A methionine reaches out from a glycine-rich loop of the target, shikimate kinase from Chitinophagaceae, into a site bordered by helices bearing both hydrophobic and charged side chains.

Target sequence: MNNDNSYSGLGATSSPSGQGKHGGTKIFLIGIMGSGKTHWAQRLADQLNMDWIDLDQQIEKATDMPVHDIFATEGEEYFRLKERDTLRQFAGIENIIISTGGGTPCFHNNMEWMNDNGITIWLNVNSATLAERLKRKKYKRPLISHLNDEEMQDFIQAKIKEREPYYAQAKHHISGSQITIEDFTKILTYAQ

The starting design was a 63-residue minibinder with three helices: MEETEEEIEEEIDEEEFSLIWFAFFIYEFLKFKVGGDPVALRSLYKYFISKLADEDDDDDDDE

Backbone model:
């Protein structure tokens, strides 16, 4: 059962400053897993006095199921439909930064919808940095600790190639080995 | 000025690489390695997710 209490799941309505000064802004952060979308959503929200959410967490809330259970019991197609529906609930919500899932842009015309409904920013972190982040994580997880670095690099590169045509449709791109807060403020100054 | 590159990477590690992230990683990696049939992929995924739950239960023993 989807939770119709979008107030707590969406987060945007709790903003005390939502009345016009910084209202009317909706930002979607886009990028492959490990690109830092949630990290930068939090920091940017703090700096701009905006609300922020993680879309995958909102999907878990809406379905009352962990993501792994959704995939295991219902399948990917079901997850992608819930992802679409959960994303679209933000249509009327402003002054918010949405950290999207790595696959979100790739299904159900979500990329077009996000471009129509807000500012889209692709965190285009290079594959070497992504590989190093994954390498640090695999040592903490026995299930993947034995994957060799070349397998991880091949996976990352294949996933980027598969998804790049969708990510590249974002209105704004931030590229490089190290993203900074100034990369965002430069974009947002011109997007107003 | 306040945060070094190392500090940012550590925060990304803590903030991004959650159980949700790992659930996606296993699914996408399995799809990359074996491709194919959604039914077979889901069965294989169920197996690896059961192992992920075992890892979390074992971590609770340290408490």
């Amino acid at each position: 059962m989807n939770n119709d209490n979008s107030y707590s799941g969406l987060g945007a309505t709790s903003s005390p400053s939502g009345q016009g000064k910084h209202g009317g802004t909706k930002i979607f952060l886009i990028g492959i897993m490990g690109s830092g979308k949630t990290h930068w959503a939090q920091r940017l929200a703090d700096q701009l006095n905006m609300d922020w959410i993680d879309l995958d967490q909102q999907i878990e809330k809406a379905t009352d199921m962990p993501v792994h259970d959704i995939f295991a019991t219902e399948g990917e197609e079901y997850f992608r439909l819930k992802e679409r529906d959960t994303l679209r609930q933000f249509a009327g919500i402003e002054n918010i930064i949405i950290s999207t899932g790595g696959g979100t842009p790739c299904f159900h015309n979500n990329m077009e919808w996000m471009n129509d409904n807000g500012i889209t920013i692709w965190l285009n972190v290079n594959s070497a940095t992504l590989a190093e982040r994954l390498k640090r994580k695999k040592y903490k997880r026995p299930l993947i600790s034995h994957l060799n670095d070349e397998e991880m690099q091949d996976f990352i590169q294949a996933k980027i190639k598969e998804r790049e045509p969708y990510y590249a449709q974002a209105k704004h791109h931030i590229s490089g080995s190290q993203i900074t807060i100034e990369d965002f403020t430069k974009i947002l100054t011109y997007a107003q | 000025m306040e945060e070094t590159e190392e500090e940012i990477e550590e925060e990304i590690d803590e903030e991004e690489f959650s159980l949700i992230w790992f659930a996606f990683f296993i699914y996408e990696f399995l799809k990359f390695k074996v491709g194919g049939d959604p039914v077979a992929l889901r069965s294989l995924y169920k197996y690896f997710i059961s192992k992920l739950a075992d890892e979390d239960d074992d971590d609770d023993d340290d408490e």

The target's methionine, Met33, lay against the binder's second helix. Each round made substitutions in the best binder so far, the incumbent, and was compared with it. All structures and binding effects described here came from computational prediction, not from laboratory experiments.

## Round 1: positions 3 and 45

Glu3 to Asp and Tyr45 to Arg were predicted to impair binding severely. Glu3 had formed a salt bridge with the target's Arg43, while Tyr45 had rested against its His68, Phe71 and Ala72. The variant could not be placed reliably. Putting a charge on that largely nonpolar patch may have been costly, but the substitutions were not tested separately.

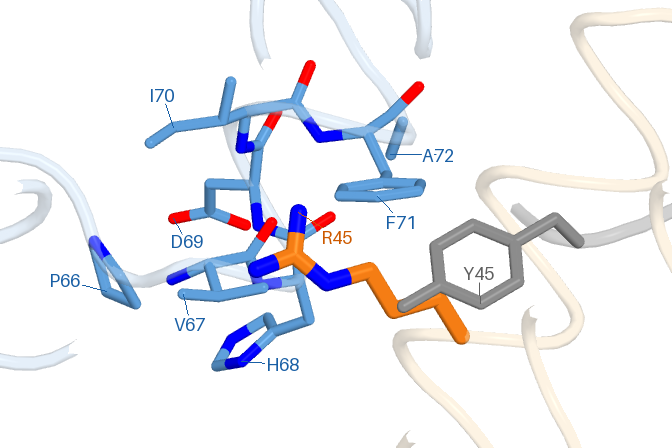
Tyr45 to Arg, overlaid on the earlier pose near target His68, Phe71 and Ala72, with the old side chain gray, the new one orange and target residues blue. In every panel, a dashed line is a polar contact in that particular model; the text follows the consensus of the predictions, so the two can differ.

## Round 2: positions 27 and 46

Tyr27 to Arg with Lys46 to Ile was predicted to diminish binding sharply. Tyr27 had lain against the target's Phe71 and Glu76, hydrogen bonding to the latter, and Lys46 had touched its Ala72. No dependable binding arrangement emerged, leaving the loss of the aromatic ring a plausible but unproven cause.

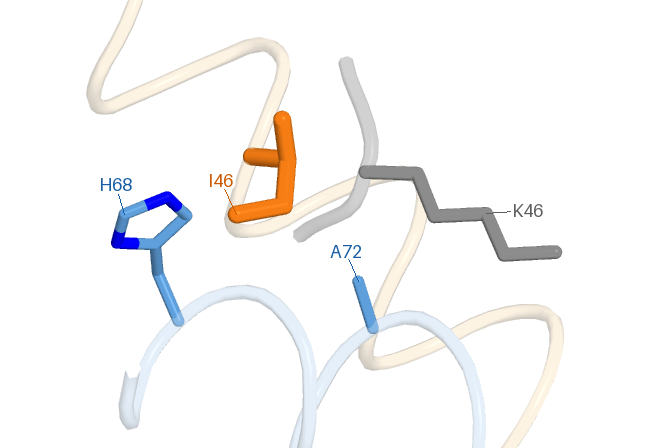
Lys46 to Ile, overlaid on the earlier pose beside target His68 and Ala72.

## Round 3: positions 32 and 55

Predicted binding was essentially unchanged by Phe32 to Trp and Glu55 to Gly. The larger ring covered the same target residues, Asp154, Phe155 and Ala158. Glycine gave up a salt bridge to the target's Arg141 and contacts with its Pro142 and Leu143, suggesting that these were dispensable. The incumbent stayed.

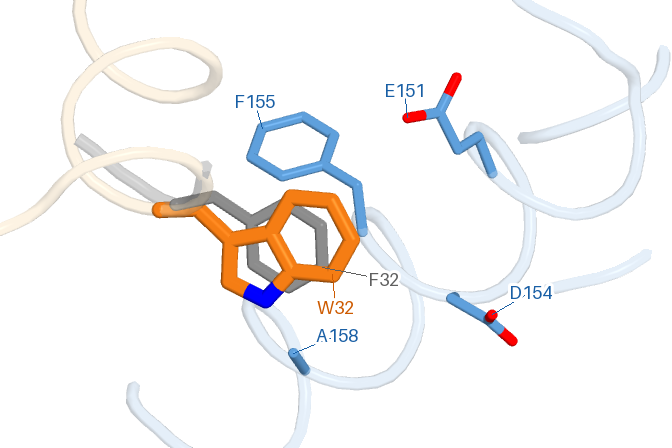
Phe32 to Trp beside target Asp154, Phe155 and Ala158.

## Round 4: positions 13, 20 and 53

Asp13 to Leu, Ile20 to Pro and Ala53 to Ile together left predicted binding about level. Leu13 traded a salt bridge with the target's Arg136 for packing along its Arg133, Arg136 and Lys137, and Ile53 reached its His68. Pro20 lost the isoleucine's contacts with target Asp56, Gln57 and Glu60. Gains and losses may have cancelled, and nothing was retained.

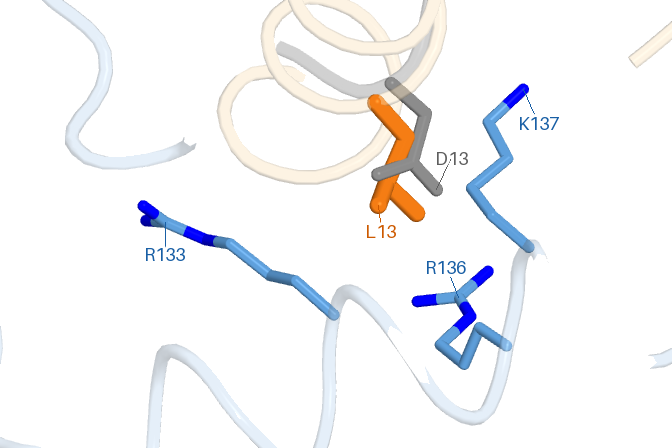
Asp13 to Leu among target Arg133, Arg136 and Lys137.

## Round 5: positions 24 and 45

Phe24 to Asp and Tyr45 to Asn were predicted to impair binding greatly, and the variant found no convincing position. Both original rings had contacted the target's Phe71, with Phe24 also meeting its Asp56, Val67 and Phe79. Small polar replacements probably left this surface uncovered, and Asp24 would have brought like charge toward target Asp56.

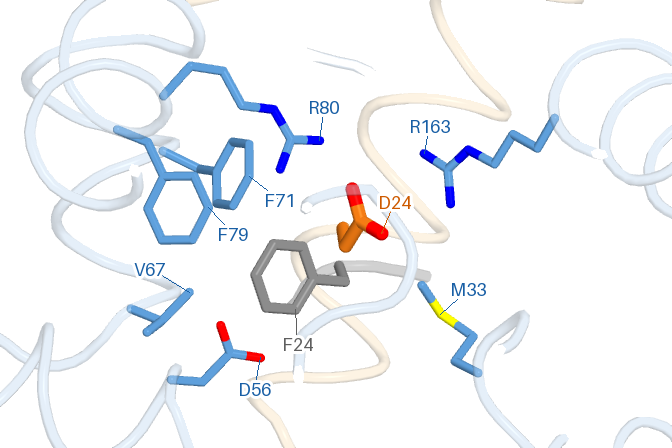
Phe24 to Asp near target Asp56, Val67, Phe71 and Phe79.

## Round 6: positions 16, 20 and 54

The combination of Glu16 to Asp, Ile20 to Pro and Asp54 to Glu was predicted to diminish binding. Glu16 had hydrogen bonded to the backbone of target Lys37, Thr38 and Hi&#115;39, whereas the shorter Asp16 only grazed target Gly34. Pro20 again lost contact, and position 54 had no lasting contact either way. Weakening positions 16 and 20 together may have been the problem.

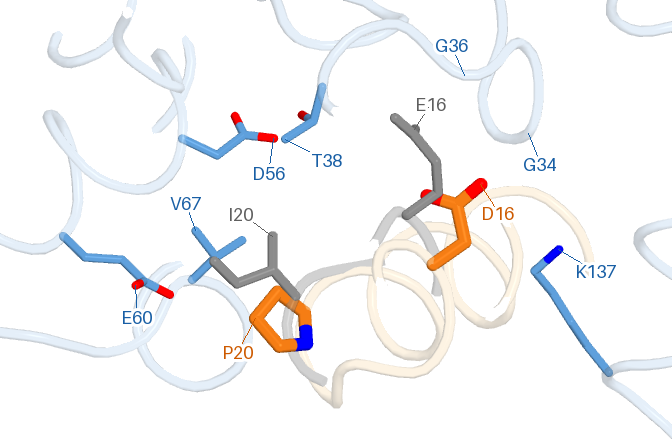
Glu16 to Asp and Ile20 to Pro near target Gly34, Gly36, Thr38, Asp56 and Glu60.

## Round 7: positions 15, 49 and 56

Glu15 to Gln, Ile49 to Gln and Asp56 to Gln were predicted to impair binding. Gln15 stayed against the target's His39 and added a hydrogen bond to its Gln42. Gln49 kept target His68 and gained Ala72 and Asp69, while Gln56 lost the salt bridge to target Arg141. That bridge had also vanished in round 3 without evident cost, so the contacts offered no clear explanation.

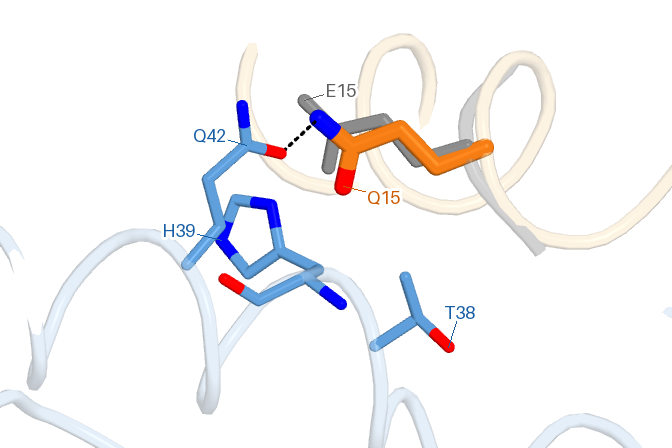
Glu15 to Gln beside target Thr38, His39 and Gln42.

## Round 8: positions 13 and 17

Asp13 to Gln with Phe17 to Met made little difference to predicted binding. Gln13 replaced the salt bridge to target Arg136 with packing and a hydrogen bond to the backbone of target Arg133. At binder loop position 17, methionine left the target's Gly34, Arg133 and Lys137 for Lys140. This region appeared adaptable, and the incumbent remained.

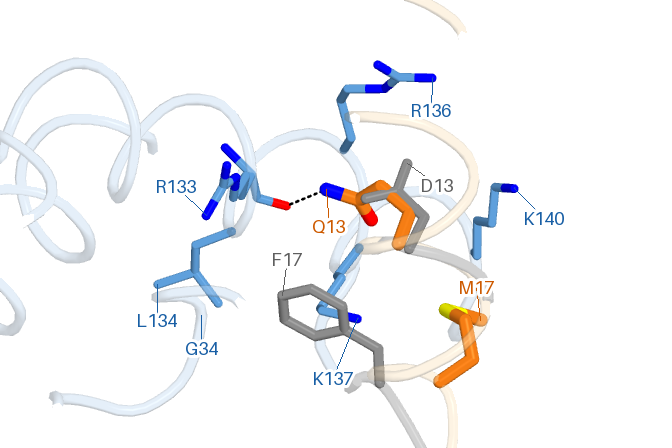
Asp13 to Gln and Phe17 to Met near target Arg133, Arg136, Lys137 and Lys140.

## Round 9: positions 5 and 55

Glu5 to Tyr and Glu55 to Asp were predicted to leave binding much as it was, and were not kept. Tyr5 touched the target's Gln178, as glutamate had. The shorter Asp55 held on to target Pro142 and Leu143 but dropped the salt bridge to Arg141, again at no apparent cost.

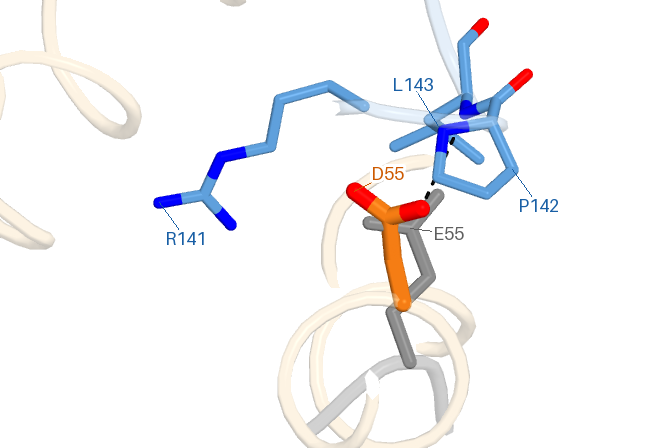
Glu55 to Asp beside target Arg141, Pro142 and Leu143.

## Round 10: positions 21 and 46

Trp21 to Phe and Lys46 to Arg were predicted to boost binding, and the variant became the incumbent. Phe21 kept the contacts with target Met33 and Leu134 using a smaller ring. Arg46 still touched target Ala72 and added a hydrogen bond to its backbone. The binder's Phe17 also reached target Leu134. A better ring fit, arginine's extra hydrogen-bond donors or both could have been responsible.

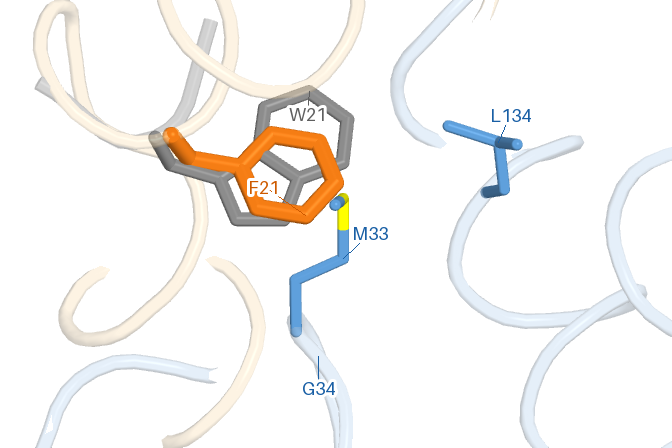
Trp21 to Phe beside target Met33, Gly34 and Leu134.

## Round 11: positions 13, 22 and 53

Asp13 to Leu, Phe22 to Trp and Ala53 to Ile were predicted to improve binding, and all were carried forward. Phe22 had touched the target's Arg141 and Ile144, and tryptophan extended this to Leu134, Lys137 and Lys138. Leu13 and Ile53 packed as in round 4, while the binder's Glu10 took over pairing with target Arg136. The carbon stems of lysine and arginine can support hydrophobic packing, which probably suited Trp22 and Leu13, although no substitution was isolated.

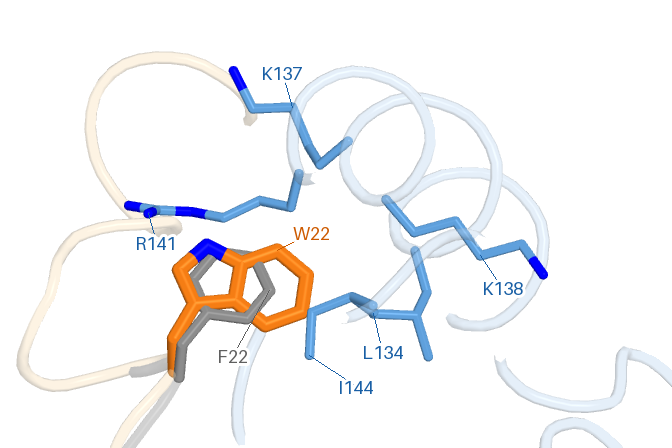
Phe22 to Trp among target Leu134, Lys137, Lys138, Arg141 and Ile144.

## Round 12: positions 16 and 32

Glu16 to Asp and Phe32 to Trp had no appreciable effect on predicted binding, so the incumbent stood. Unlike in round 6, Asp16 held the backbone of target Lys37, Thr38 and His39, losing only the hydrogen bond to Gly36. Either acid could apparently accept bonds from these backbone amides, given suitable surroundings. Trp32 added contact with target Glu151.

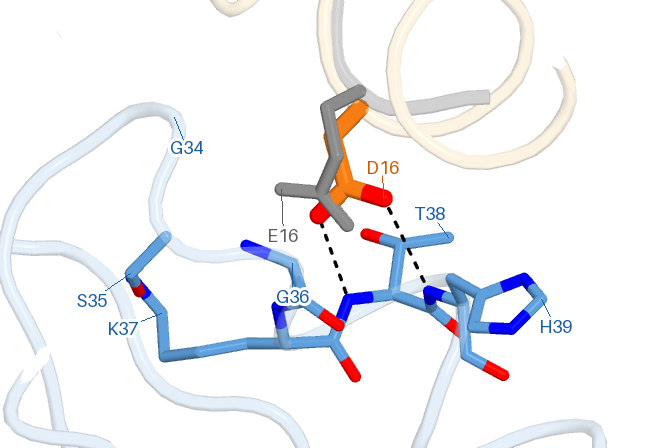
Glu16 to Asp beside the target segment from Gly34 to His39.

## Round 13: positions 16, 32 and 62

With Glu16 to Asp, Phe32 to Trp and Asp62 to Glu, predicted binding again matched the incumbent's, and none was adopted. Asp16 and Trp32 repeated their round 12 contacts. Position 62, in the binder's tail, stayed clear of the target with either acid.

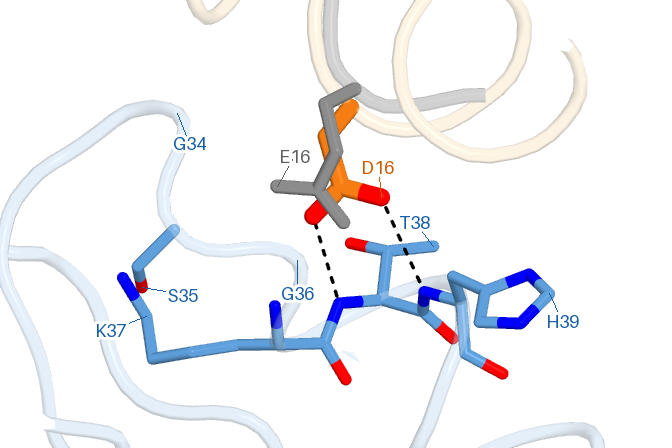
Glu16 to Asp near target Gly36, Lys37, Thr38 and His39.

## Round 14: positions 32 and 52

Phe32 to Trp and Leu52 to Val were predicted to be roughly neutral and were set aside. Val52 touched the target's Arg141 as leucine had. Trp32 once more reached target Glu151, but a broader ring seemed to offer no advantage there.

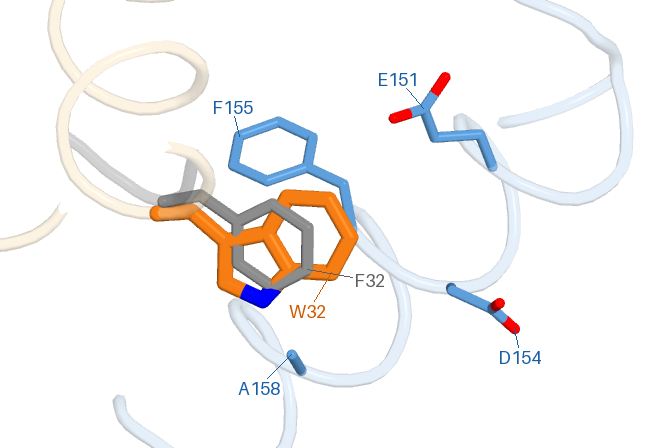
Phe32 to Trp beside target Glu151, Asp154, Phe155 and Ala158.

## Round 15: positions 27, 32 and 55

Tyr27 to Trp, Phe32 to Arg and Glu55 to Gln scarcely shifted predicted binding, leaving the incumbent in place. Trp27 preserved the packing on target Phe71 and the hydrogen bond to Glu76, consistent with a preference for an aromatic donor. Arg32 retained only target Phe155, and Gln55 lost steady contact, suggesting that both positions were forgiving.

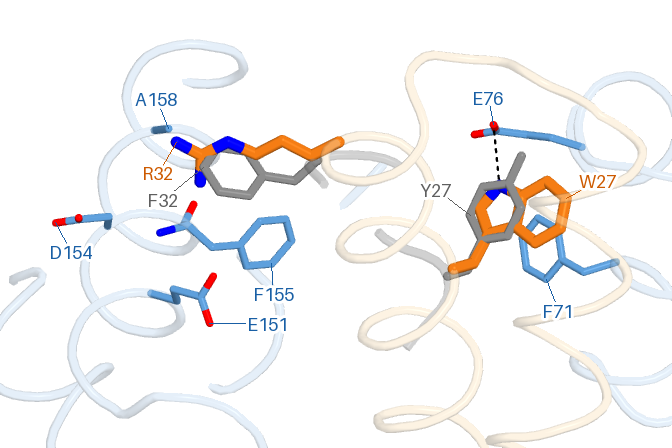
Phe32 to Arg and Tyr27 to Trp near target Phe155, Phe71 and Glu76.

## Round 16: positions 15, 20 and 22

Glu15 to His, Ile20 to Thr and Trp22 to Leu were predicted to diminish binding heavily. His15 left the target's His39 for its Gln42. Thr20 exchanged packing on target Asp56 and Glu60 for a hydrogen bond to Glu60 and contact with Val67. Leu22 kept only target Arg141 from the tryptophan's broad footprint. That shrinkage was a likely contributor, though the other substitutions may have shared the cost.

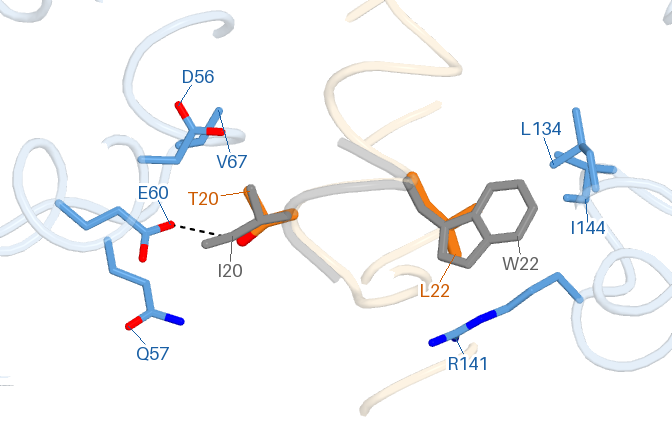
Trp22 to Leu and Ile20 to Thr near target Leu134, Arg141, Ile144, Glu60 and Val67.

## What the target favored

The best design came from round 11 and carried Asp13 to Leu, Trp21 to Phe, Phe22 to Trp, Lys46 to Arg and Ala53 to Ile. It was predicted to improve binding over the start, with a confidently modelled interface.

Final sequence: MEETEEEIEEEILEEEFSLIFWAFFIYEFLKFKVGGDPVALRSLYRYFISKLIDEDDDDDDDE

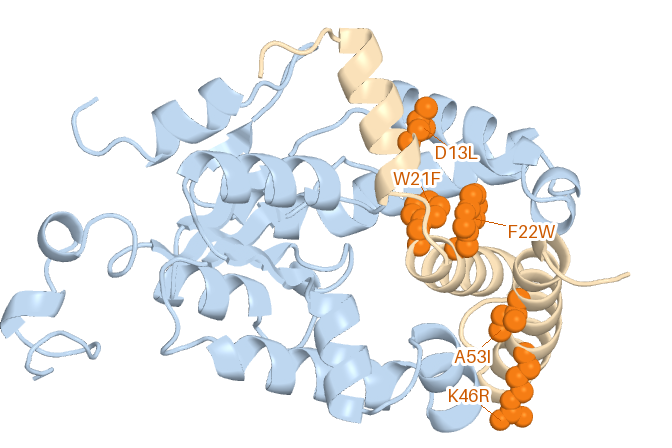
The final complex, with the target pale blue, the binder pale orange and side chains differing from the start as orange spheres.

The predictions favored an aromatic second helix. Phe21 met the target's Met33 and Leu134, Trp22 spread between its Leu134 and Ile144, and Phe24 and Tyr or Trp27 joined Tyr45 of the third helix around its Phe71. The binder's Phe25 and Phe29 packed on target Leu147 and Phe155, and Glu28 paired with target Arg80, Lys159 and Arg163, but these positions were never varied.

Around that core, the models supported an acid at binder position 16 facing the target's loop backbone, Arg46 donating a hydrogen bond, and hydrophobic side chains at 13 and 53, all judged in combination with other substitutions. Binder positions 5, 32, 55 and 62 tolerated the replacements tried. The predictions argued against combinations that exchanged the rings at 22, 24, 27 or 45 for nonaromatic side chains, or added glutamines at 15, 49 and 56 together.